Student: The target is a spermine/spermidine acetyltransferase from Bacillota: MIHLEQVTKDNWKRAIFVTSDIKDKYPLIENWVMSAAFSIVQSVYETEWDYRIIMDDNHVIGGVLYGIWDYNGTKRYLLCRFVIDVNYQGKGLGQKALPIILRYMYEQYKCNDIYLTVEKSNSRAIHIYEKYGFIATGEVDEGEEVYVLRR

The starting design is a 94-residue minibinder: MKKENFEKVIEGLIELGREKGMSEESLKEYKELLNKYIDGFFEAPPEKAALYAAKAFNLMLKLLFDLGMSKEEAQEEIQAFLDLVEKRIEEVKQ

Where do they meet?

Tutor: The target presents helical residues, including Trp12, Lys13, Ile16, Phe17, Ala37, Phe38 and Val41, alongside loops carrying Ile22, Leu28, Ser35 and Asp85. The binder faces them with its second, third and fourth helices. None of these binders has been made or assayed, so every structure and outcome is computed. Each variant is compared with the incumbent, the best design so far.

Student: What does L61M/Q75D do?

Tutor: It is predicted to diminish binding sharply. In the starting design, binder Leu61 in helix 3 and Gln75 in helix 4 both lie against target Phe17. The variant has no reliable docked structure. A more flexible chain or a new charge beside that ring could be responsible, but the two edits cannot be separated.

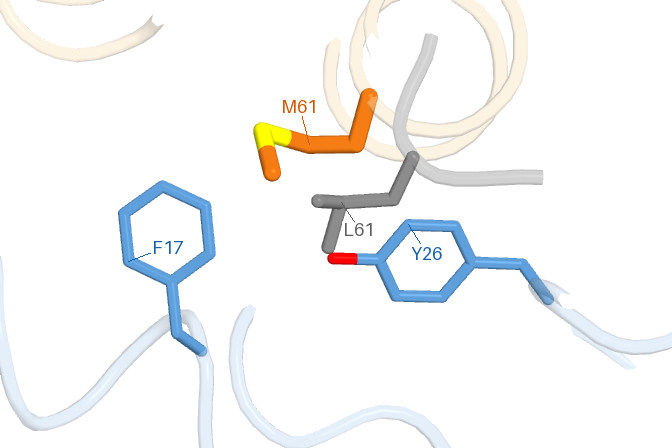
L61M near target Phe17 and Tyr26, with the old side chain gray, the new one orange and target residues blue. Only one of the repeated predictions is pictured each time, with dashes for its possible hydrogen bonds; the text goes by what most predictions agree on, which may be fewer bonds.

Student: What about N58L, in helix 3?

Tutor: That is computed to be strongly unfavorable. Binder Asn58 rests against target Ser35, and with leucine the placement of the binder becomes uncertain. A hydrocarbon side chain may be a poor neighbor for the serine hydroxyl.

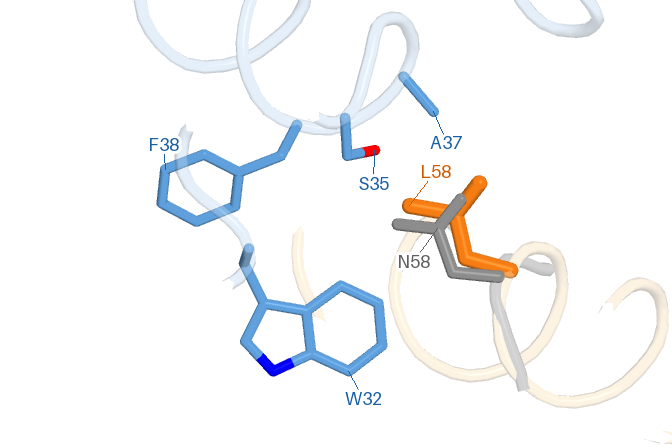
N58L laid onto the incumbent's pose, near target Trp32, Ser35, Ala37 and Phe38.

Student: And E29Y, in helix 2?

Tutor: Predicted binding hardly changes, so the incumbent stays. Binder Glu29 touches target Leu28, whereas tyrosine finds no lasting partner. That contact seems dispensable, perhaps because binder Tyr30 and Leu33 also cover the same leucine.

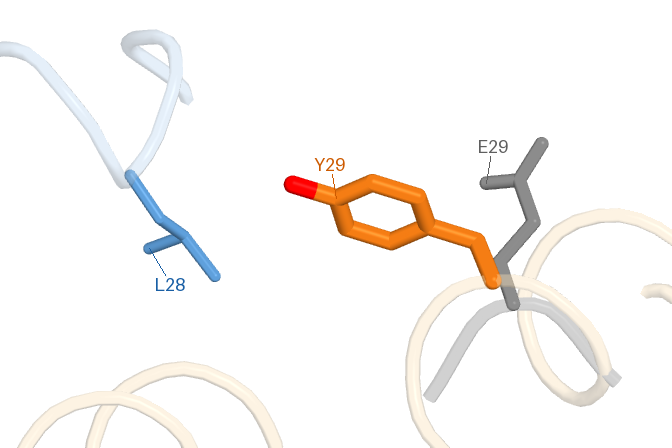
E29Y beside target Leu28.

Student: How does F65V fare?

Tutor: It is predicted to diminish binding. Valine still meets target Ile22, as the phenylalanine in helix 3 does, but binder Leu61 and Ile78 lose their hold on target Phe17. New contacts, from binder Leu33 to target Ile29 and binder Asp83 to target Lys13, do not compensate. The larger ring may help seat the surrounding interface.

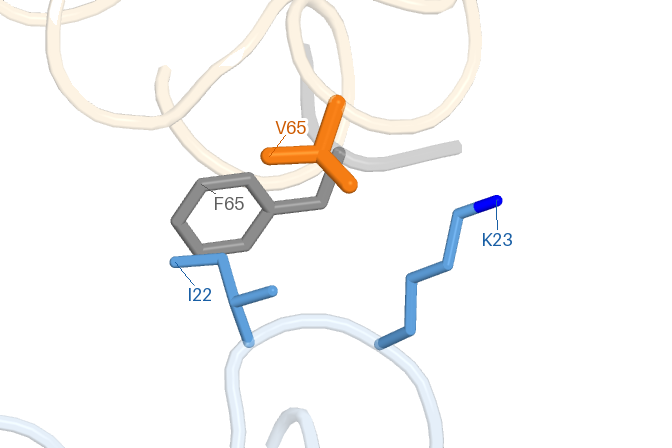
F65V with target Ile22 and Lys23.

Student: What happens with A50V?

Tutor: The edit is computed to be unfavorable. Binder Ala50, in helix 3, only grazes target Val41 and Tyr45, and valine yields no dependable binding arrangement. Its branched side chain may crowd the gap or suit the helix less well.

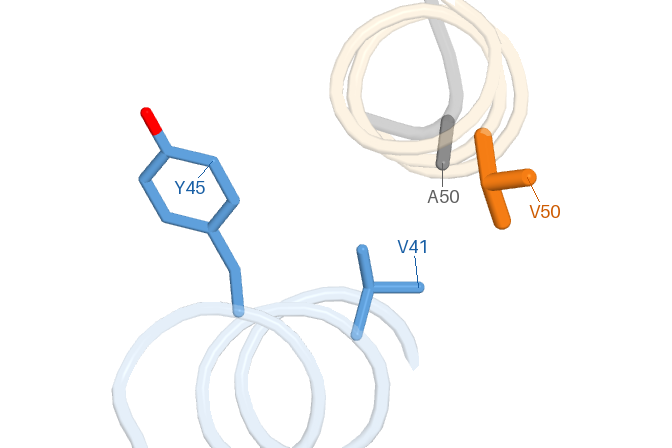
A50V facing target Val41 and Tyr45.

Student: And Q75F/L82M, both in helix 4?

Tutor: Together they are predicted to diminish binding greatly. Binder Gln75 contacts target Phe17, and binder Leu82 contacts target Ile16 and Phe17. Both replacements are hydrophobic, yet the docking becomes unclear. Shape may matter more than greasiness here, though neither edit can be singled out.

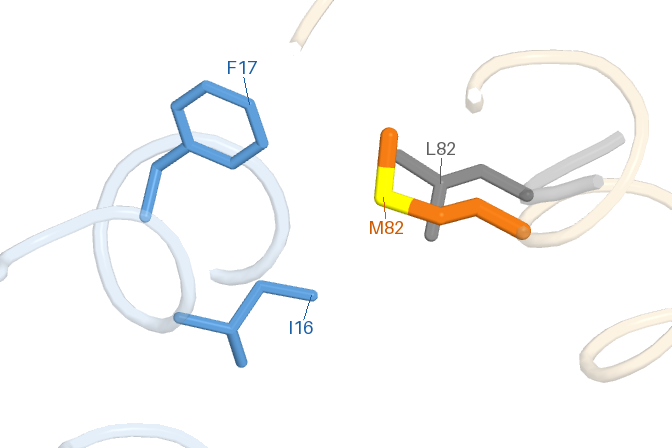
L82M near target Ile16 and Phe17.

Student: What comes of A54Y?

Tutor: It is computed to be highly unfavorable. Binder Ala54 fits against target Ala37 and Phe38, where helix 3 meets a target helix. With tyrosine, no convincing complex emerges, probably because space that suits a methyl group cannot take an aromatic ring.

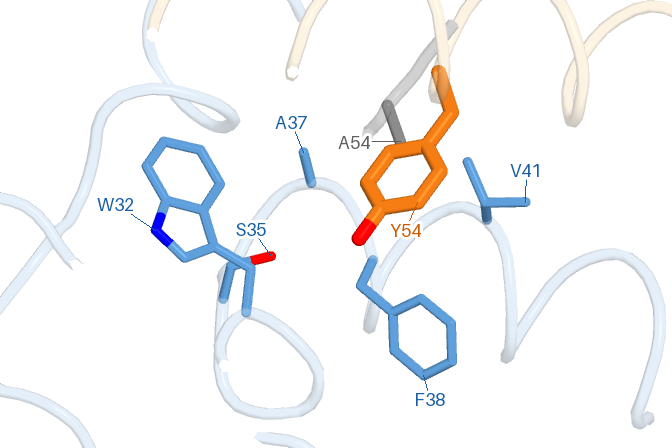
A54Y among target Trp32, Ser35, Ala37, Phe38 and Val41.

Student: What does F65P give?

Tutor: Proline is predicted to diminish binding severely. It removes the binder ring that lies on target Ile22, and leaves no trustworthy pose. Like valine it is smaller than phenylalanine, but it also lacks the backbone NH that helices use for hydrogen bonding, so it may distort helix 3.

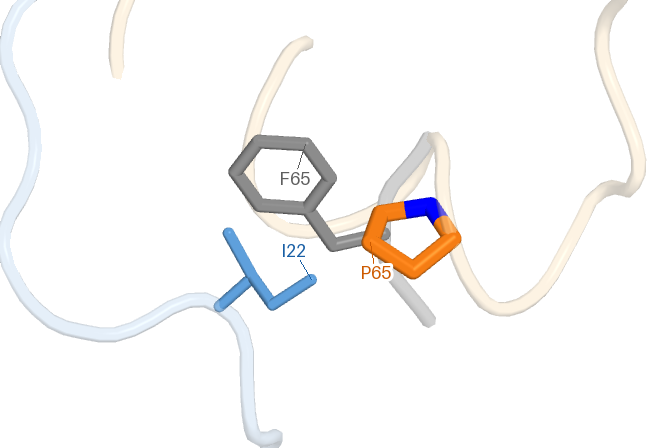
F65P laid onto the incumbent's pose, beside target Ile22.

Student: How about K71N, in helix 4?

Tutor: This one is computed to be very unfavorable. Binder Lys71 lies along target Phe17, hydrogen-bonds to its backbone and forms a salt bridge with target Asp85. The asparagine variant has no well-defined placement. Being short and neutral, asparagine probably cannot reproduce that combination.

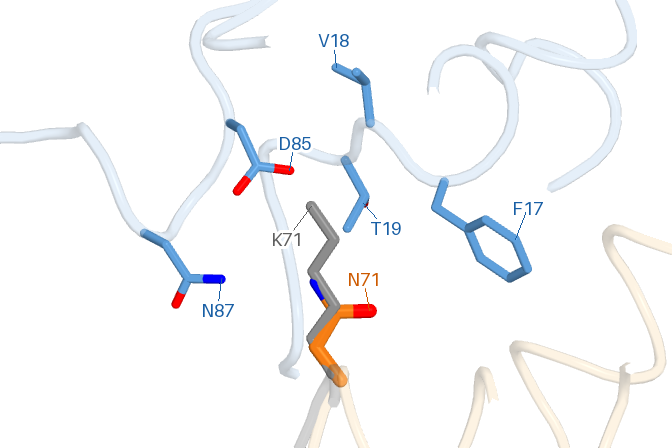
K71N near target Phe17, Val18, Thr19, Asp85 and Asn87.

Student: And K71E at the same position?

Tutor: It too is predicted to diminish binding heavily. Glutamate cannot donate lysine's hydrogen bond, and it would bring negative charge toward target Asp85. Again the docking is unresolved. Since neutral asparagine also fares badly, losing the lysine is a likelier common cause than repulsion alone.

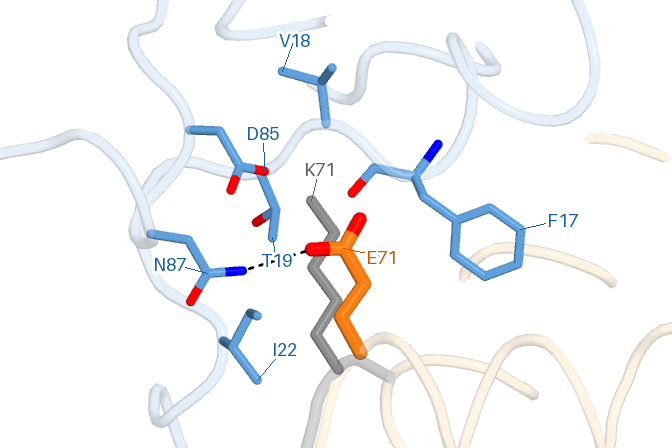
K71E with target Phe17, Val18, Thr19, Ile22, Asp85 and Asn87.

Student: What does N58D do?

Tutor: It is predicted to boost binding, and the variant becomes the incumbent. Where binder Asn58 simply touches target Ser35, Asp58 forms a hydrogen bond with it. Aspartate keeps nearly the same shape while offering a stronger acceptor. Together with the leucine result, this suggests that the position needs a polar partner for the serine.

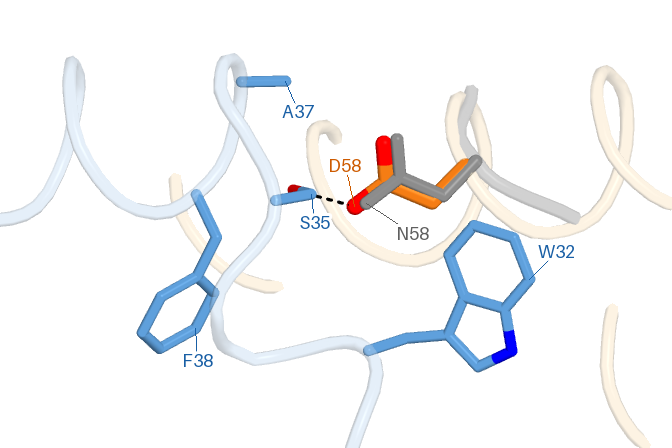
N58D near target Trp32, Ser35, Ala37 and Phe38.

Student: And L51F, in helix 3?

Tutor: That is computed to be favorable, and it joins N58D in the incumbent. Binder Phe51 keeps leucine's contacts with target Phe38 and Val41 and extends to Gln42. The broader ring plausibly covers this surface better. Elsewhere, binder Lys62 settles against target Tyr26, while binder Lys55 leaves target Phe38.

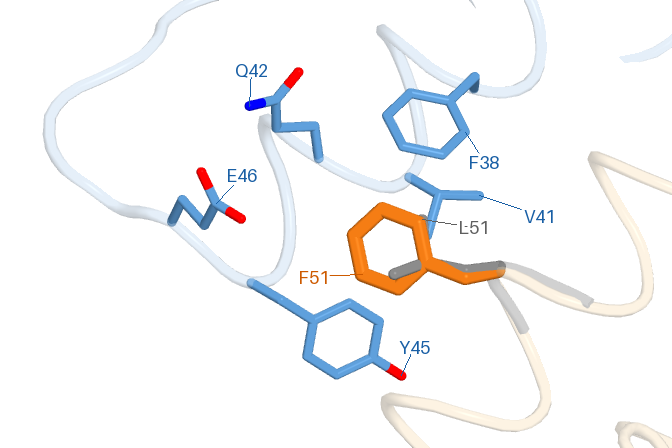
L51F facing target Phe38, Val41, Gln42, Tyr45 and Glu46.

Student: What about Q75M/L82V?

Tutor: The pair is computed to be about neutral and is not carried forward. Binder Met75 lies on target Phe17 just as glutamine does. Binder Val82 keeps leucine's contact with target Ile16, gives up Phe17 and picks up Trp12 and Lys13. These exchanges may simply balance.

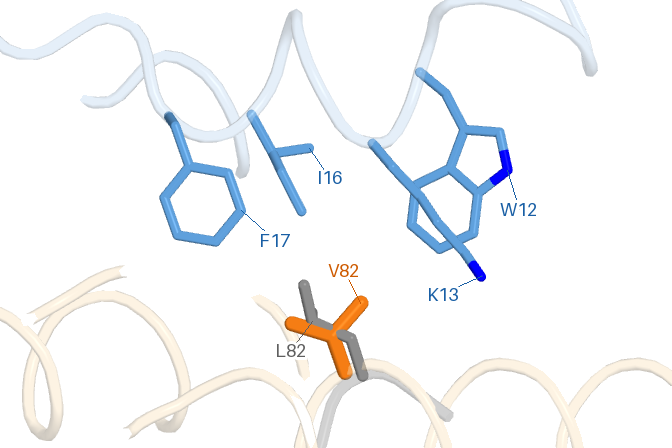
L82V near target Trp12, Lys13, Ile16 and Phe17.

Student: How does K71A/K93P turn out?

Tutor: It is predicted to diminish binding drastically, with no credible complex. Alanine removes the groups through which binder Lys71 engages target Phe17 and Asp85. Proline removes the positive charge of binder Lys93 near target Lys9, but may disturb the end of helix 4. The earlier Lys71 variants suggest that K71A could suffice, although this pair cannot prove it.

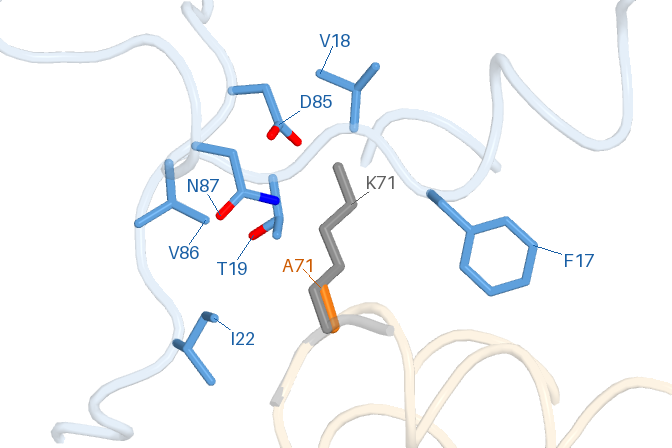
K71A with target Phe17, Val18, Thr19, Ile22, Asp85, Val86 and Asn87.

Student: And Q79M, in helix 4?

Tutor: Predicted binding stays much the same, and the incumbent stands. Binder Met79, like glutamine, only brushes target Lys13. Nearby binder Leu82 gains contact with target Trp12 and Lys13, without evident benefit. The methionine itself seems to find little to hold.

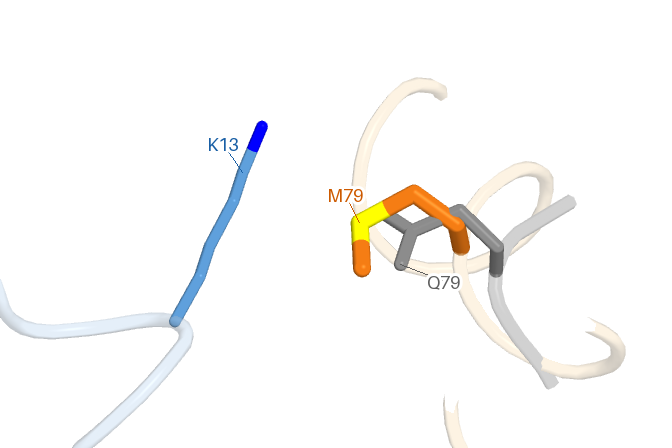
Q79M beside target Lys13.

Student: What does K87E change?

Tutor: It is computed to make little difference and is not kept. Neither lysine nor glutamate at this helix 4 position stays in contact with the target, which probably explains why reversing the charge matters so little.

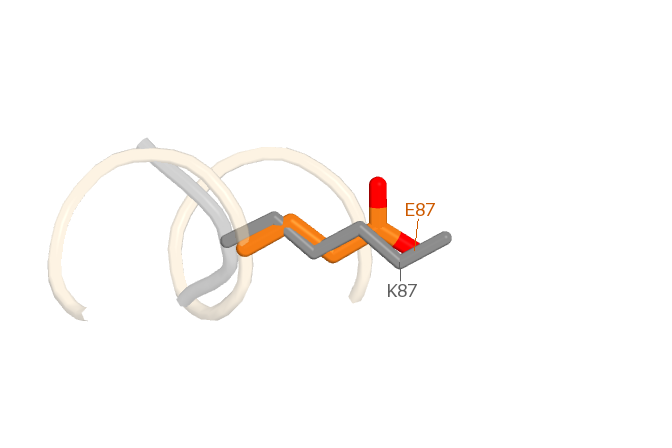
K87E, with no target residue close enough to be drawn.

Student: What happens with Q79M/L82V?

Tutor: The combination is predicted to boost binding and becomes the incumbent. Binder Val82 again sits against target Trp12, Lys13 and Ile16, leaving the Phe17 that leucine touches. Binder Met79 now lies on that ring, whereas glutamine only skims target Lys13. Q79M alone is neutral, as is L82V paired with Q75M, so the smaller valine may be making room for Met79.

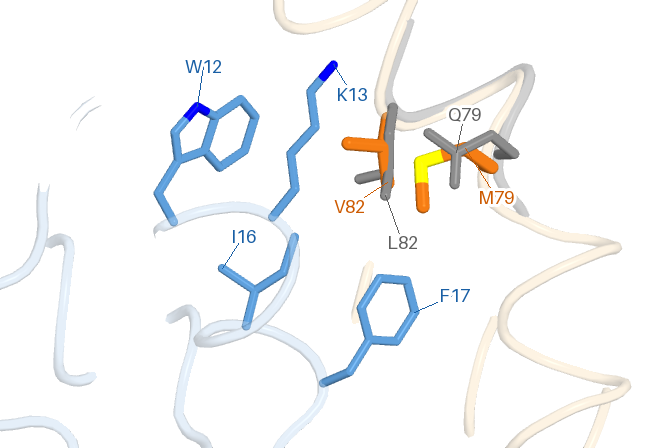
Q79M/L82V with target Trp12, Lys13, Ile16 and Phe17.

Student: And E29K/V82L?

Tutor: That is computed to be unfavorable, so both edits are dropped. Binder Lys29 makes only glancing contact with target Leu28, less than glutamate does. Binder Leu82 keeps valine's partners and regains target Phe17, while binder Met79 loses it. This fits the idea that Leu82 and Met79 compete for the ring, though E29K may also contribute.

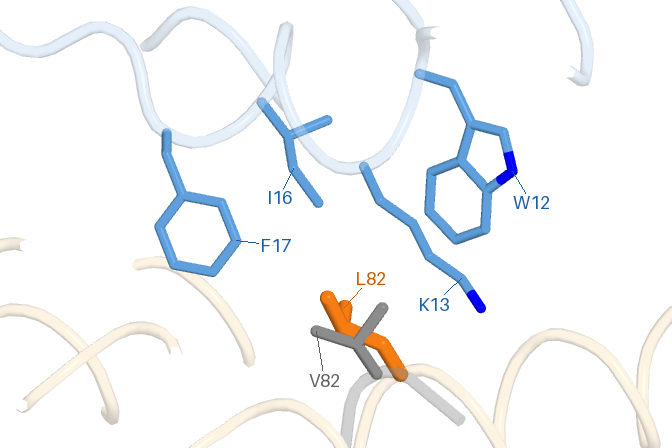
V82L near target Trp12, Lys13, Ile16 and Phe17.

Student: Which design is best overall?

Tutor: The one carrying L51F/N58D/Q79M/L82V, which is predicted to bind far better than the start and has a confidently modelled interface: MKKENFEKVIEGLIELGREKGMSEESLKEYKELLNKYIDGFFEAPPEKAAFYAAKAFDLMLKLLFDLGMSKEEAQEEIMAFVDLVEKRIEEVKQ

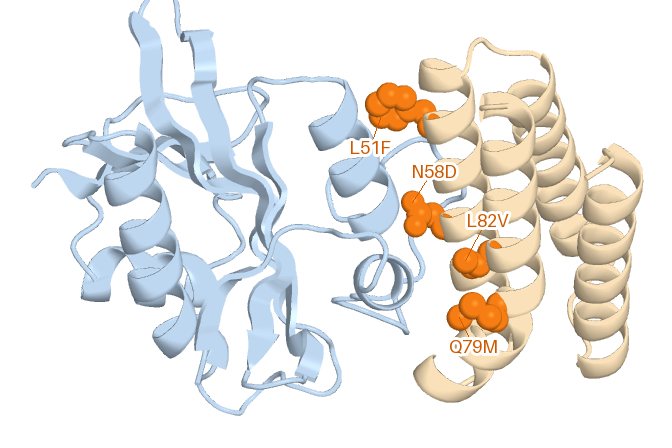
The final complex, with the target pale blue, the binder pale orange and side chains that differ from the start as orange spheres.

Student: So what does this target want from a binder?

Tutor: The predictions favor close packing around target Phe17, supplied by binder Phe57, Leu61, Gln75, Ile78 and Met79. Methionine at 79 works with a compact valine at 82, which covers target Trp12, Lys13 and Ile16. Binder position 71 calls for lysine, long and positive enough to reach both the backbone of target Phe17 and the carboxylate of target Asp85.

Along helix 3, the predictions favor aromatic rings at binder positions 51, against target Phe38, Val41 and Gln42, and 65, against target Ile22. They prefer small alanines at 50 and 54, and aspartate at 58 to hydrogen-bond with target Ser35. Binder position 87 tolerates either charge, and 29 accepts tyrosine without gain.

The predictions argue against extra bulk at binder positions 50 and 54, leucine at 58, valine or proline at 65, and a short, neutral or acidic replacement for Lys71. They also suggest choosing 79 and 82 together, so that one does not keep the other from target Phe17.